# Side-chain replacements in a minibinder for a Streptomyces STAS domain protein

The target is a STAS domain-containing protein from an unclassified Streptomyces.

Target sequence: MSTCPSLRVVTRTVAPGVLVAAVGGELDYDTGGTFLALLSDALDSYVQEHGTSPSDLHLDCTDLTLIDSVGLSSLLMLRRRTQRVRTTLHLDNRSAQLTRLLDLTGTTAYLTEPLTARRPADGWEADEPDAVSAP

Starting binder sequence: SSRARYLAEAIAERLRNEGIPMPEIRARNVVRILRELGIEVVDVLEGGKVILAETSDGDEYIIFLLPAPEDSIEVYDKNGAQIIIIRRR

In silico complex, binder last:
Amino acid sequence: MSTCPSLRVVTRTVAPGVLVAAVGGELDYDTGGTFLALLSDALDSYVQEHGTSPSDLHLDCTDLTLIDSVGLSSLLMLRRRTQRVRTTLHLDNRSAQLTRLLDLTGTTAYLTEPLTARRPADGWEADEPDAVSAP
Amino acid sequence: SSRARYLAEAIAERLRNEGIPMPEIRARNVVRILRELGIEVVDVLEGGKVILAETSDGDEYIIFLLPAPEDSIEVYDKNGAQIIIIRRR
């Protein structure tokens, strides 16, 4: 039984250390908290079963039909969680809409780079002009 | 949720007191305010539109700086369900 018909998350372990979450539907204001809860539960269940966090978590975005800035915040929070447990996050099968949202918000590198390649920005580099500015 | 709203309101108050026009607010302005509020800035993502922050007791926040035409700053907590804040006037 689906508790959130507009968002679906189905997880399975596909290889030792490799967890896949098929994400479908809409990731937005109404579903972001549910998304985080479901993914957190999946990671916790993996630890309970295997004694350690997975090395890789693949979000299969094939059926993700809508994501907005609120939904993106949930995805960023997931990335922060996976970083803490040293799970590499992968965003597989990204739609054009998702790709545009990541590009527009400057989040692509953070969400798609390997854990060891990411270095914190100085914050002050954020003085760069907004590239997404309207007219 | 209520914590994100408190944070958003504190940021808004400080930004109003500085008088910086909304389109000219940059991540460095928000970072300074976060640090004055005792909140650690973990990262500022490429382009300066997203700030990752956390408190010493483990609360986590994401702050979006949306440029024109939105001209808003939005704060989200670790449950992903927050919003708000400062909008074009």

Every structure and outcome here comes from a prediction model, and no binding was measured.

## 1. What does proline do at position 44?

Prediction: V44P scores far below the starting design.

Binder V44, in the first strand, only grazes target R118, yet with proline the model cannot place the binder reliably. Proline lacks a backbone NH and fits poorly in most strands, so the damage may be to the binder's own fold.

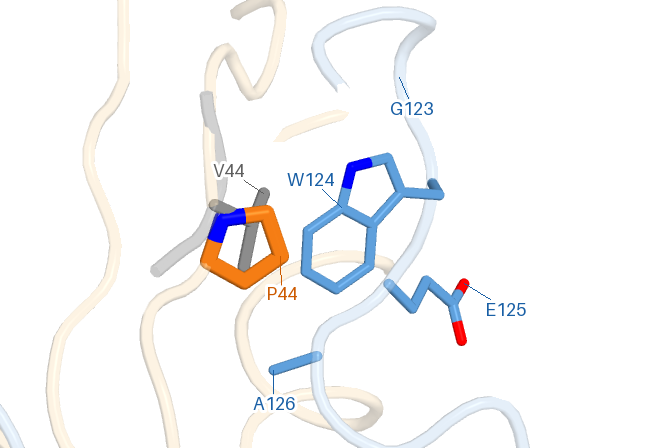
V44P near target G123, W124, E125 and A126, with the old side chain in gray, the new one in orange and the target's residues in blue. These views use one predicted model apiece and draw its polar contacts as dashes; the text counts only contacts that most of the models share.

## 2. How does isoleucine compare with valine at position 31?

Prediction: V31I is disfavored by the calculation.

V31, in the binder's second helix, rests against target W124. Isoleucine merely brushes W124 and E125, and binder D43 loses contact with target P120. The extra carbon may disturb a close fit to the tryptophan.

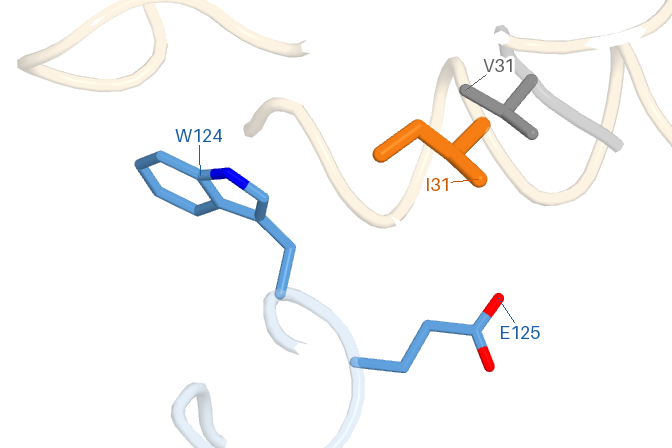
V31I beside target W124 and E125.

## 3. What happens with tryptophan at position 28?

Prediction: R28W scores below the starting design.

Binder R28, also in the second helix, lies against target W124 and forms a salt bridge with D127. Tryptophan gives up both and meets target E128 and P129 instead. An aromatic ring seems a poor trade for a positive charge beside this acidic stretch.

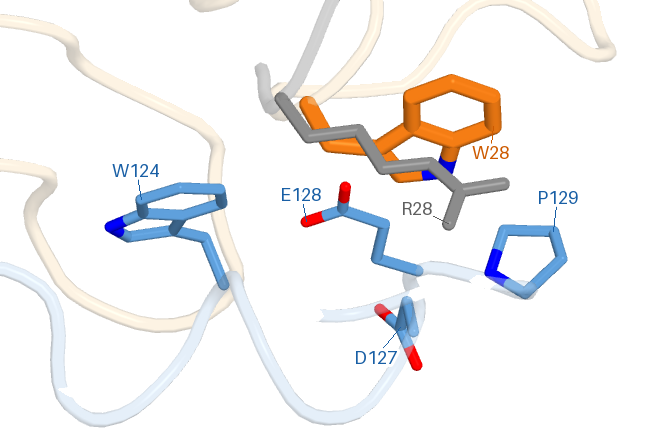
R28W with target W124, D127, E128 and P129.

## 4. Lysine or tyrosine at position 49?

Prediction: The calculation favors K49Y, which becomes the working design.

At this binder loop position, both lysine and tyrosine touch target T105. Tyrosine's broad, rigid ring may cover the threonine better than a flexible chain does, but the unchanged partner leaves the gain largely unexplained.

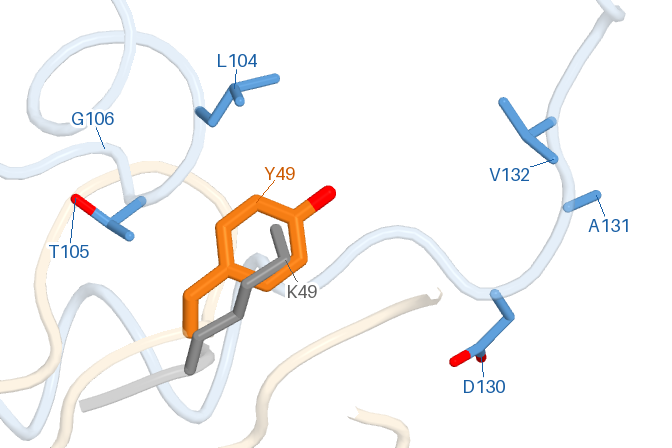
K49Y near target L104, T105 and G106.

## 5. What does leucine do at position 77?

Prediction: D77L scores far below the working design.

Binder D77, in the fourth strand, has only a glancing contact with target M77, and leucine has an equally faint one with target Y29. The binder shifts, gaining contacts through V50, K78 and I83, but its Y61 loses a backbone hydrogen bond to target R80, and its F64 and Y76 leave target S69 and S73, respectively. A largely exposed position may be ill suited to a greasy side chain.

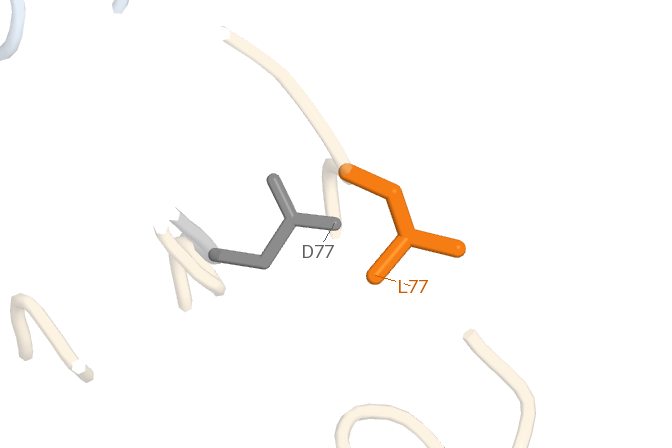
D77L, with the old binder laid onto the new pose and no target residue close enough to draw.

## 6. How does methionine fare at position 78?

Prediction: K78M scores above the working design and takes its place.

Binder K78, in the fourth strand, leans on target M77. The pose shifts, and methionine settles among target G32, V70 and S74, where a flexible, uncharged chain plausibly fits better than lysine.

Binder E46 and N79 gain hydrogen bonds to the backbones of target G106 and G33, respectively. Binder Y76 exchanges target S73 for Y29, while binder F64 loses target S69.

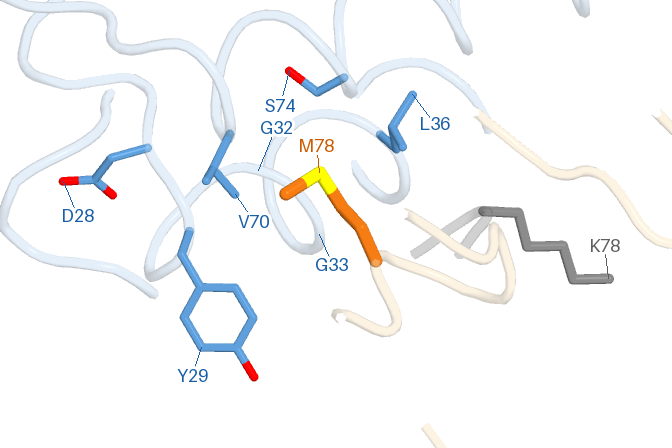
K78M among target Y29, G32, G33, V70 and S74, with the old binder laid onto the new pose.

## 7. And histidine at the same position?

Prediction: M78H is strongly disfavored by the calculation.

Histidine keeps methionine's contact with target G32, touches Y29 and G33, and hydrogen bonds to S74 and the Y29 backbone. However, it loses target V70, and binder N79 no longer bonds to the G33 backbone. The new hydrogen bonds apparently cannot make up for the lost nonpolar fit.

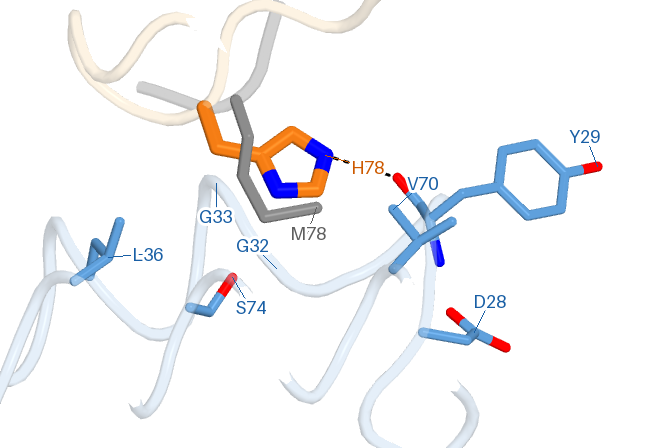
M78H with target Y29, G32, G33, V70 and S74.

## 8. Leucine or valine at position 45?

Prediction: L45V scores below the working design.

Binder L45 sits in a loop against target T107 and Y110, and valine still reaches both. The changes appear elsewhere: binder E46 lets go of target G106, and binder A53 loses its backbone hydrogen bond to target R80, although binder E60 gains a salt bridge there. Leucine's extra length may hold the loop at a better distance.

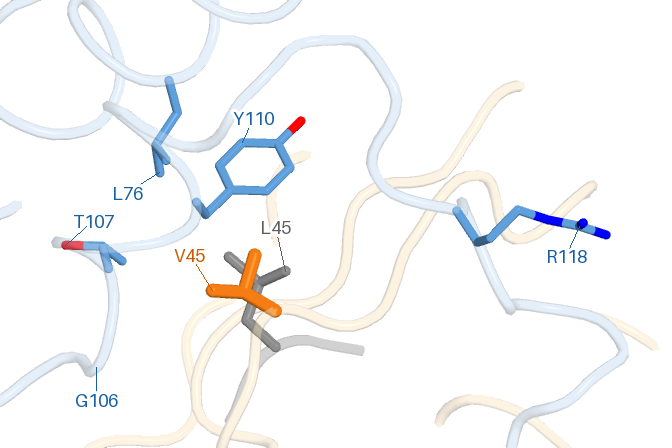
L45V beside target G106, T107 and Y110.

## 9. What does tyrosine do at position 44?

Prediction: With V44Y, the design falls far below the working design.

By now binder V44 nestles against target W124, whereas tyrosine only skims P120. The binder moves, picking up contacts through Y49, V50 and F64, but its V31 leaves target W124 and its E46 leaves target G106. Taken with the proline result, this suggests the site wants a compact residue that suits a strand.

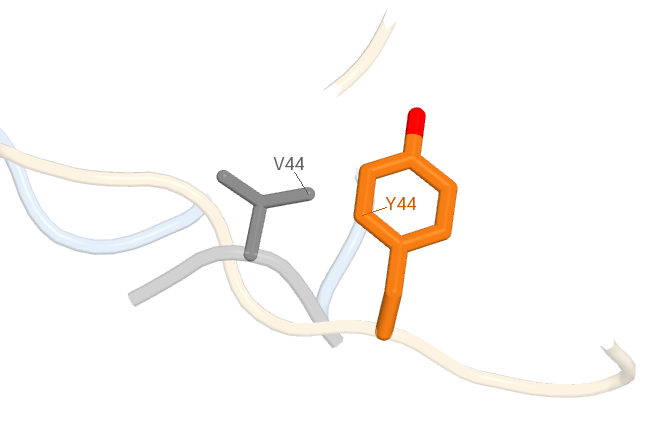
V44Y, with the old binder laid onto the new pose and no target residue near enough to show.

## 10. What follows from reversing the charge at position 28?

Prediction: The calculation strongly disfavors R28E.

In the working design, binder R28 hydrogen bonds through its backbone to target E128. Glutamate finds no lasting partner, and the pose shifts. Despite new contacts at target S69 and S73, binder V31 and V44 both lose target W124, and the backbone bond to G106 breaks. Repulsion from target D127, E128 and D130 is a likely contributor.

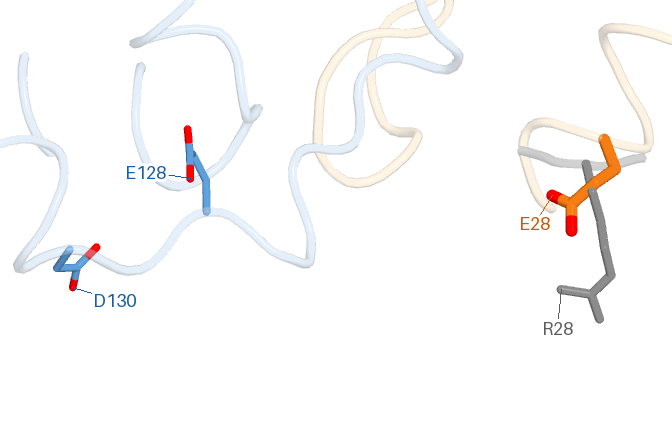
R28E near target E128 and D130.

## 11. How does glutamate fare at position 78?

Prediction: M78E scores below the working design.

Glutamate abandons methionine's place among target G32, V70 and S74 and lies against target M77, as lysine did. Binder N79 loses target L36 and R81, and binder V44 loses W124. With either charge staying out, this site appears to prefer a nonpolar chain.

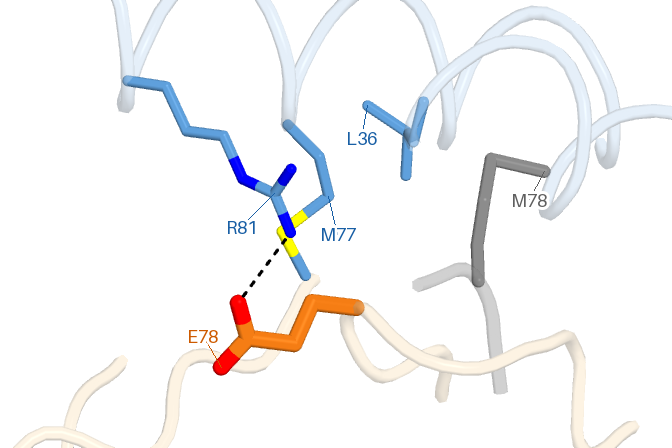
M78E with target L36, M77 and R81, the old binder laid onto the new pose.

## 12. What happens with aspartate at position 45?

Prediction: L45D is heavily disfavored by the calculation.

Where binder L45 covers target T107 and Y110, aspartate leaves the model without a dependable binding arrangement. Burying a carboxylate against that surface would be costly. Valine's milder loss suggests that nonpolar character matters most here, with length second.

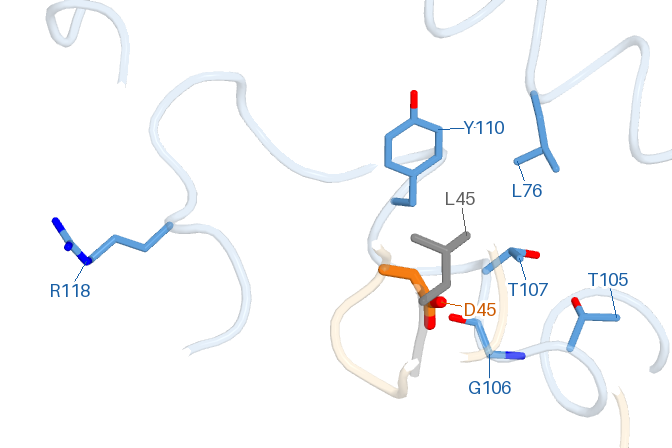
L45D near target T107, Y110 and R118.

## 13. What does methionine do at position 26?

Prediction: R26M scores far below the working design.

Neither side chain at this binder loop position has a persistent target contact. Still, the pose shifts: binder E54 loses its salt bridge to target R80, and binder Y76 and M78 lose target Y29 and G32, respectively, while binder A27, F64 and Y76 gain contacts. Nothing at position 26 itself explains the drop.

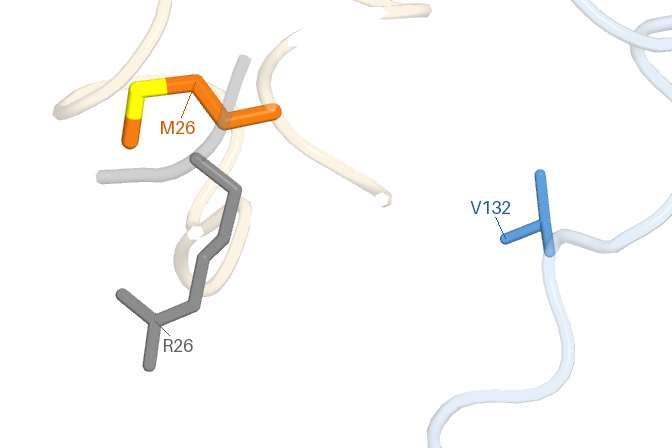
R26M near target V132.

## 14. Isoleucine or leucine at position 62?

Prediction: I62L is strongly disfavored by the calculation.

Binder I62, in the third strand, fits against S73, L76 and M77 on a target helix. With leucine, no reliable pose emerges. The side chains are isomers, so shape is the probable cause: isoleucine branches next to the backbone, which suits a strand and may match this surface closely.

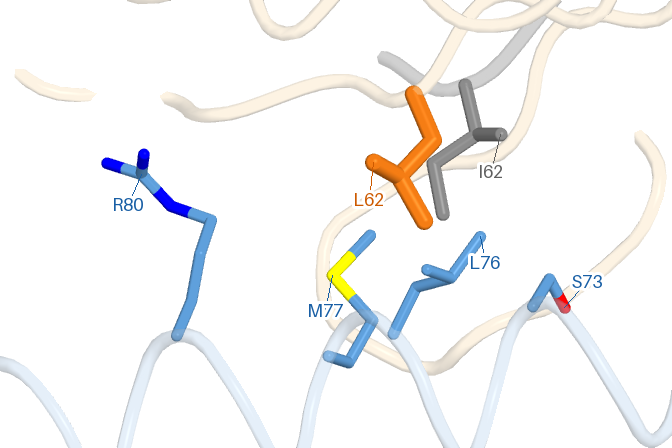
I62L with target S73, L76, M77 and R80.

## 15. How does phenylalanine fare at position 43?

Prediction: D43F scores below the working design.

Binder D43, in the first strand, forms a salt bridge with target R118. Phenylalanine trades it for contact with Y110 and R119, and the binder shifts. Target R80 loses its hydrogen bonds to the backbones of binder A53 and Y61, while its contact with binder E60 becomes a salt bridge. The aspartate's charge pairing probably helps hold the binder in register.

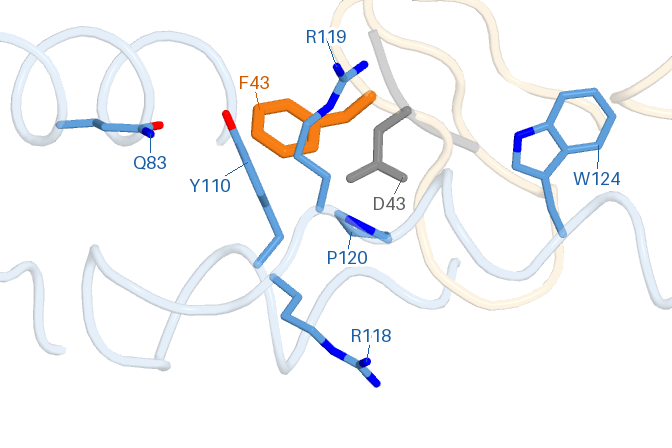
D43F among target Y110, R118 and R119.

## 16. Aspartate or glutamate at position 77?

Prediction: D77E is favored by the calculation and is carried forward as the working design.

Both acids just graze target Y29. Binder A27 takes over from V31 against target W124, and binder L52 and A53 lose their contacts with target R80. These changes do not account for the gain. Glutamate keeps the charge that leucine removed and generally suits strands better than aspartate, which may help.

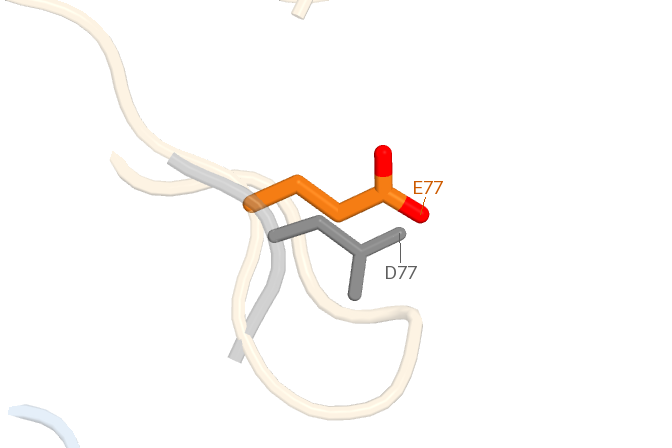
D77E, with no target residue close enough to draw.

## 17. What does serine do at position 47?

Prediction: G47S scores below the working design.

Binder G47, in a loop, makes only faint contact with target W124, while serine meets Y110 in a shifted pose. Binder G48 and Y49 gain backbone hydrogen bonds to target G106 and T105, and binder V50 reaches T107. However, binder E46, L52 and I62 lose target G106, Y110 and L76, respectively. Glycine may allow a loop shape that serine strains.

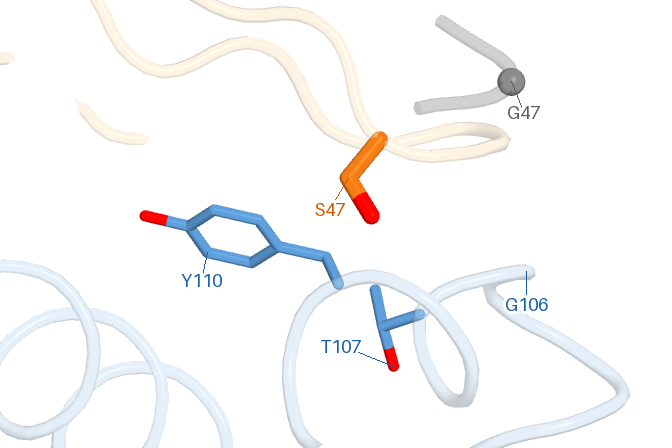
G47S with target G106, T107 and Y110, the old binder laid onto the new pose.

## 18. What happens with tyrosine at position 26?

Prediction: The calculation disfavors R26Y.

Like arginine, tyrosine has no consistent target partner here. Binder E24 and R28 gain contact with target W124, while binder M78 loses target V70. Since methionine also scores lower, arginine may help indirectly, through the loop's shape or its charge, though the contacts cannot settle this.

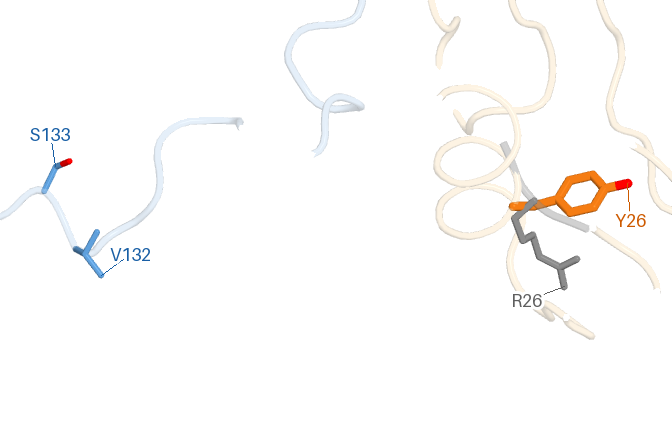
R26Y near target V132 and S133.

## What this target wants from a binder

The best design combines K49Y, K78M and D77E. It scores far above the starting design, and its predicted interface is confident.

Final binder sequence: SSRARYLAEAIAERLRNEGIPMPEIRARNVVRILRELGIEVVDVLEGGYVILAETSDGDEYIIFLLPAPEDSIEVYEMNGAQIIIIRRR

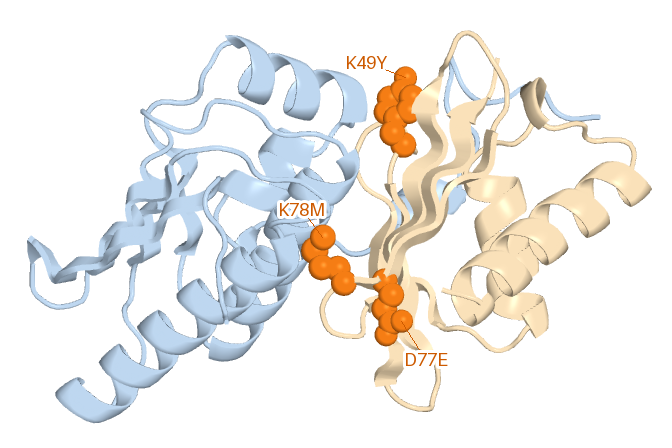
The whole final complex, with the target in pale blue, the binder in pale orange and the side chains that differ from the start as orange spheres.

The predictions favor a well-fitted nonpolar center. Binder I62 and F64 cover the target helix from S69 to M77, and even leucine is a poor substitute at 62. Binder M78 reaches target Y29, G32, L36, V70 and S74, supported by binder Y76 and N79. Flexible, uncharged methionine is preferred at 78 over lysine, glutamate or histidine.

Along the binder's first strand and the following loop, the calculation favors compact V44 against target A121 and W124, nonpolar L45 against Y110, glycine at 47, and aromatic Y49 against T105. Valine is also preferred to isoleucine at binder position 31.

Charge pairs surround these patches in the model: binder D43 with target R118, binder E54 and E60 with target R80, and binder R35 with target E125. Of these binder residues, only D43 was varied. The predictions also favor arginine at binder positions 26 and 28 and glutamate at 77, although none is a main contact in the final complex.

The replacements most disfavored are proline or tyrosine at 44, an acid at 28 or 45, leucine at 62 or 77, histidine at 78 and methionine at 26. Several add contacts and still score far lower, so the predictions favor side chains that suit their surroundings over those that simply touch more of the target.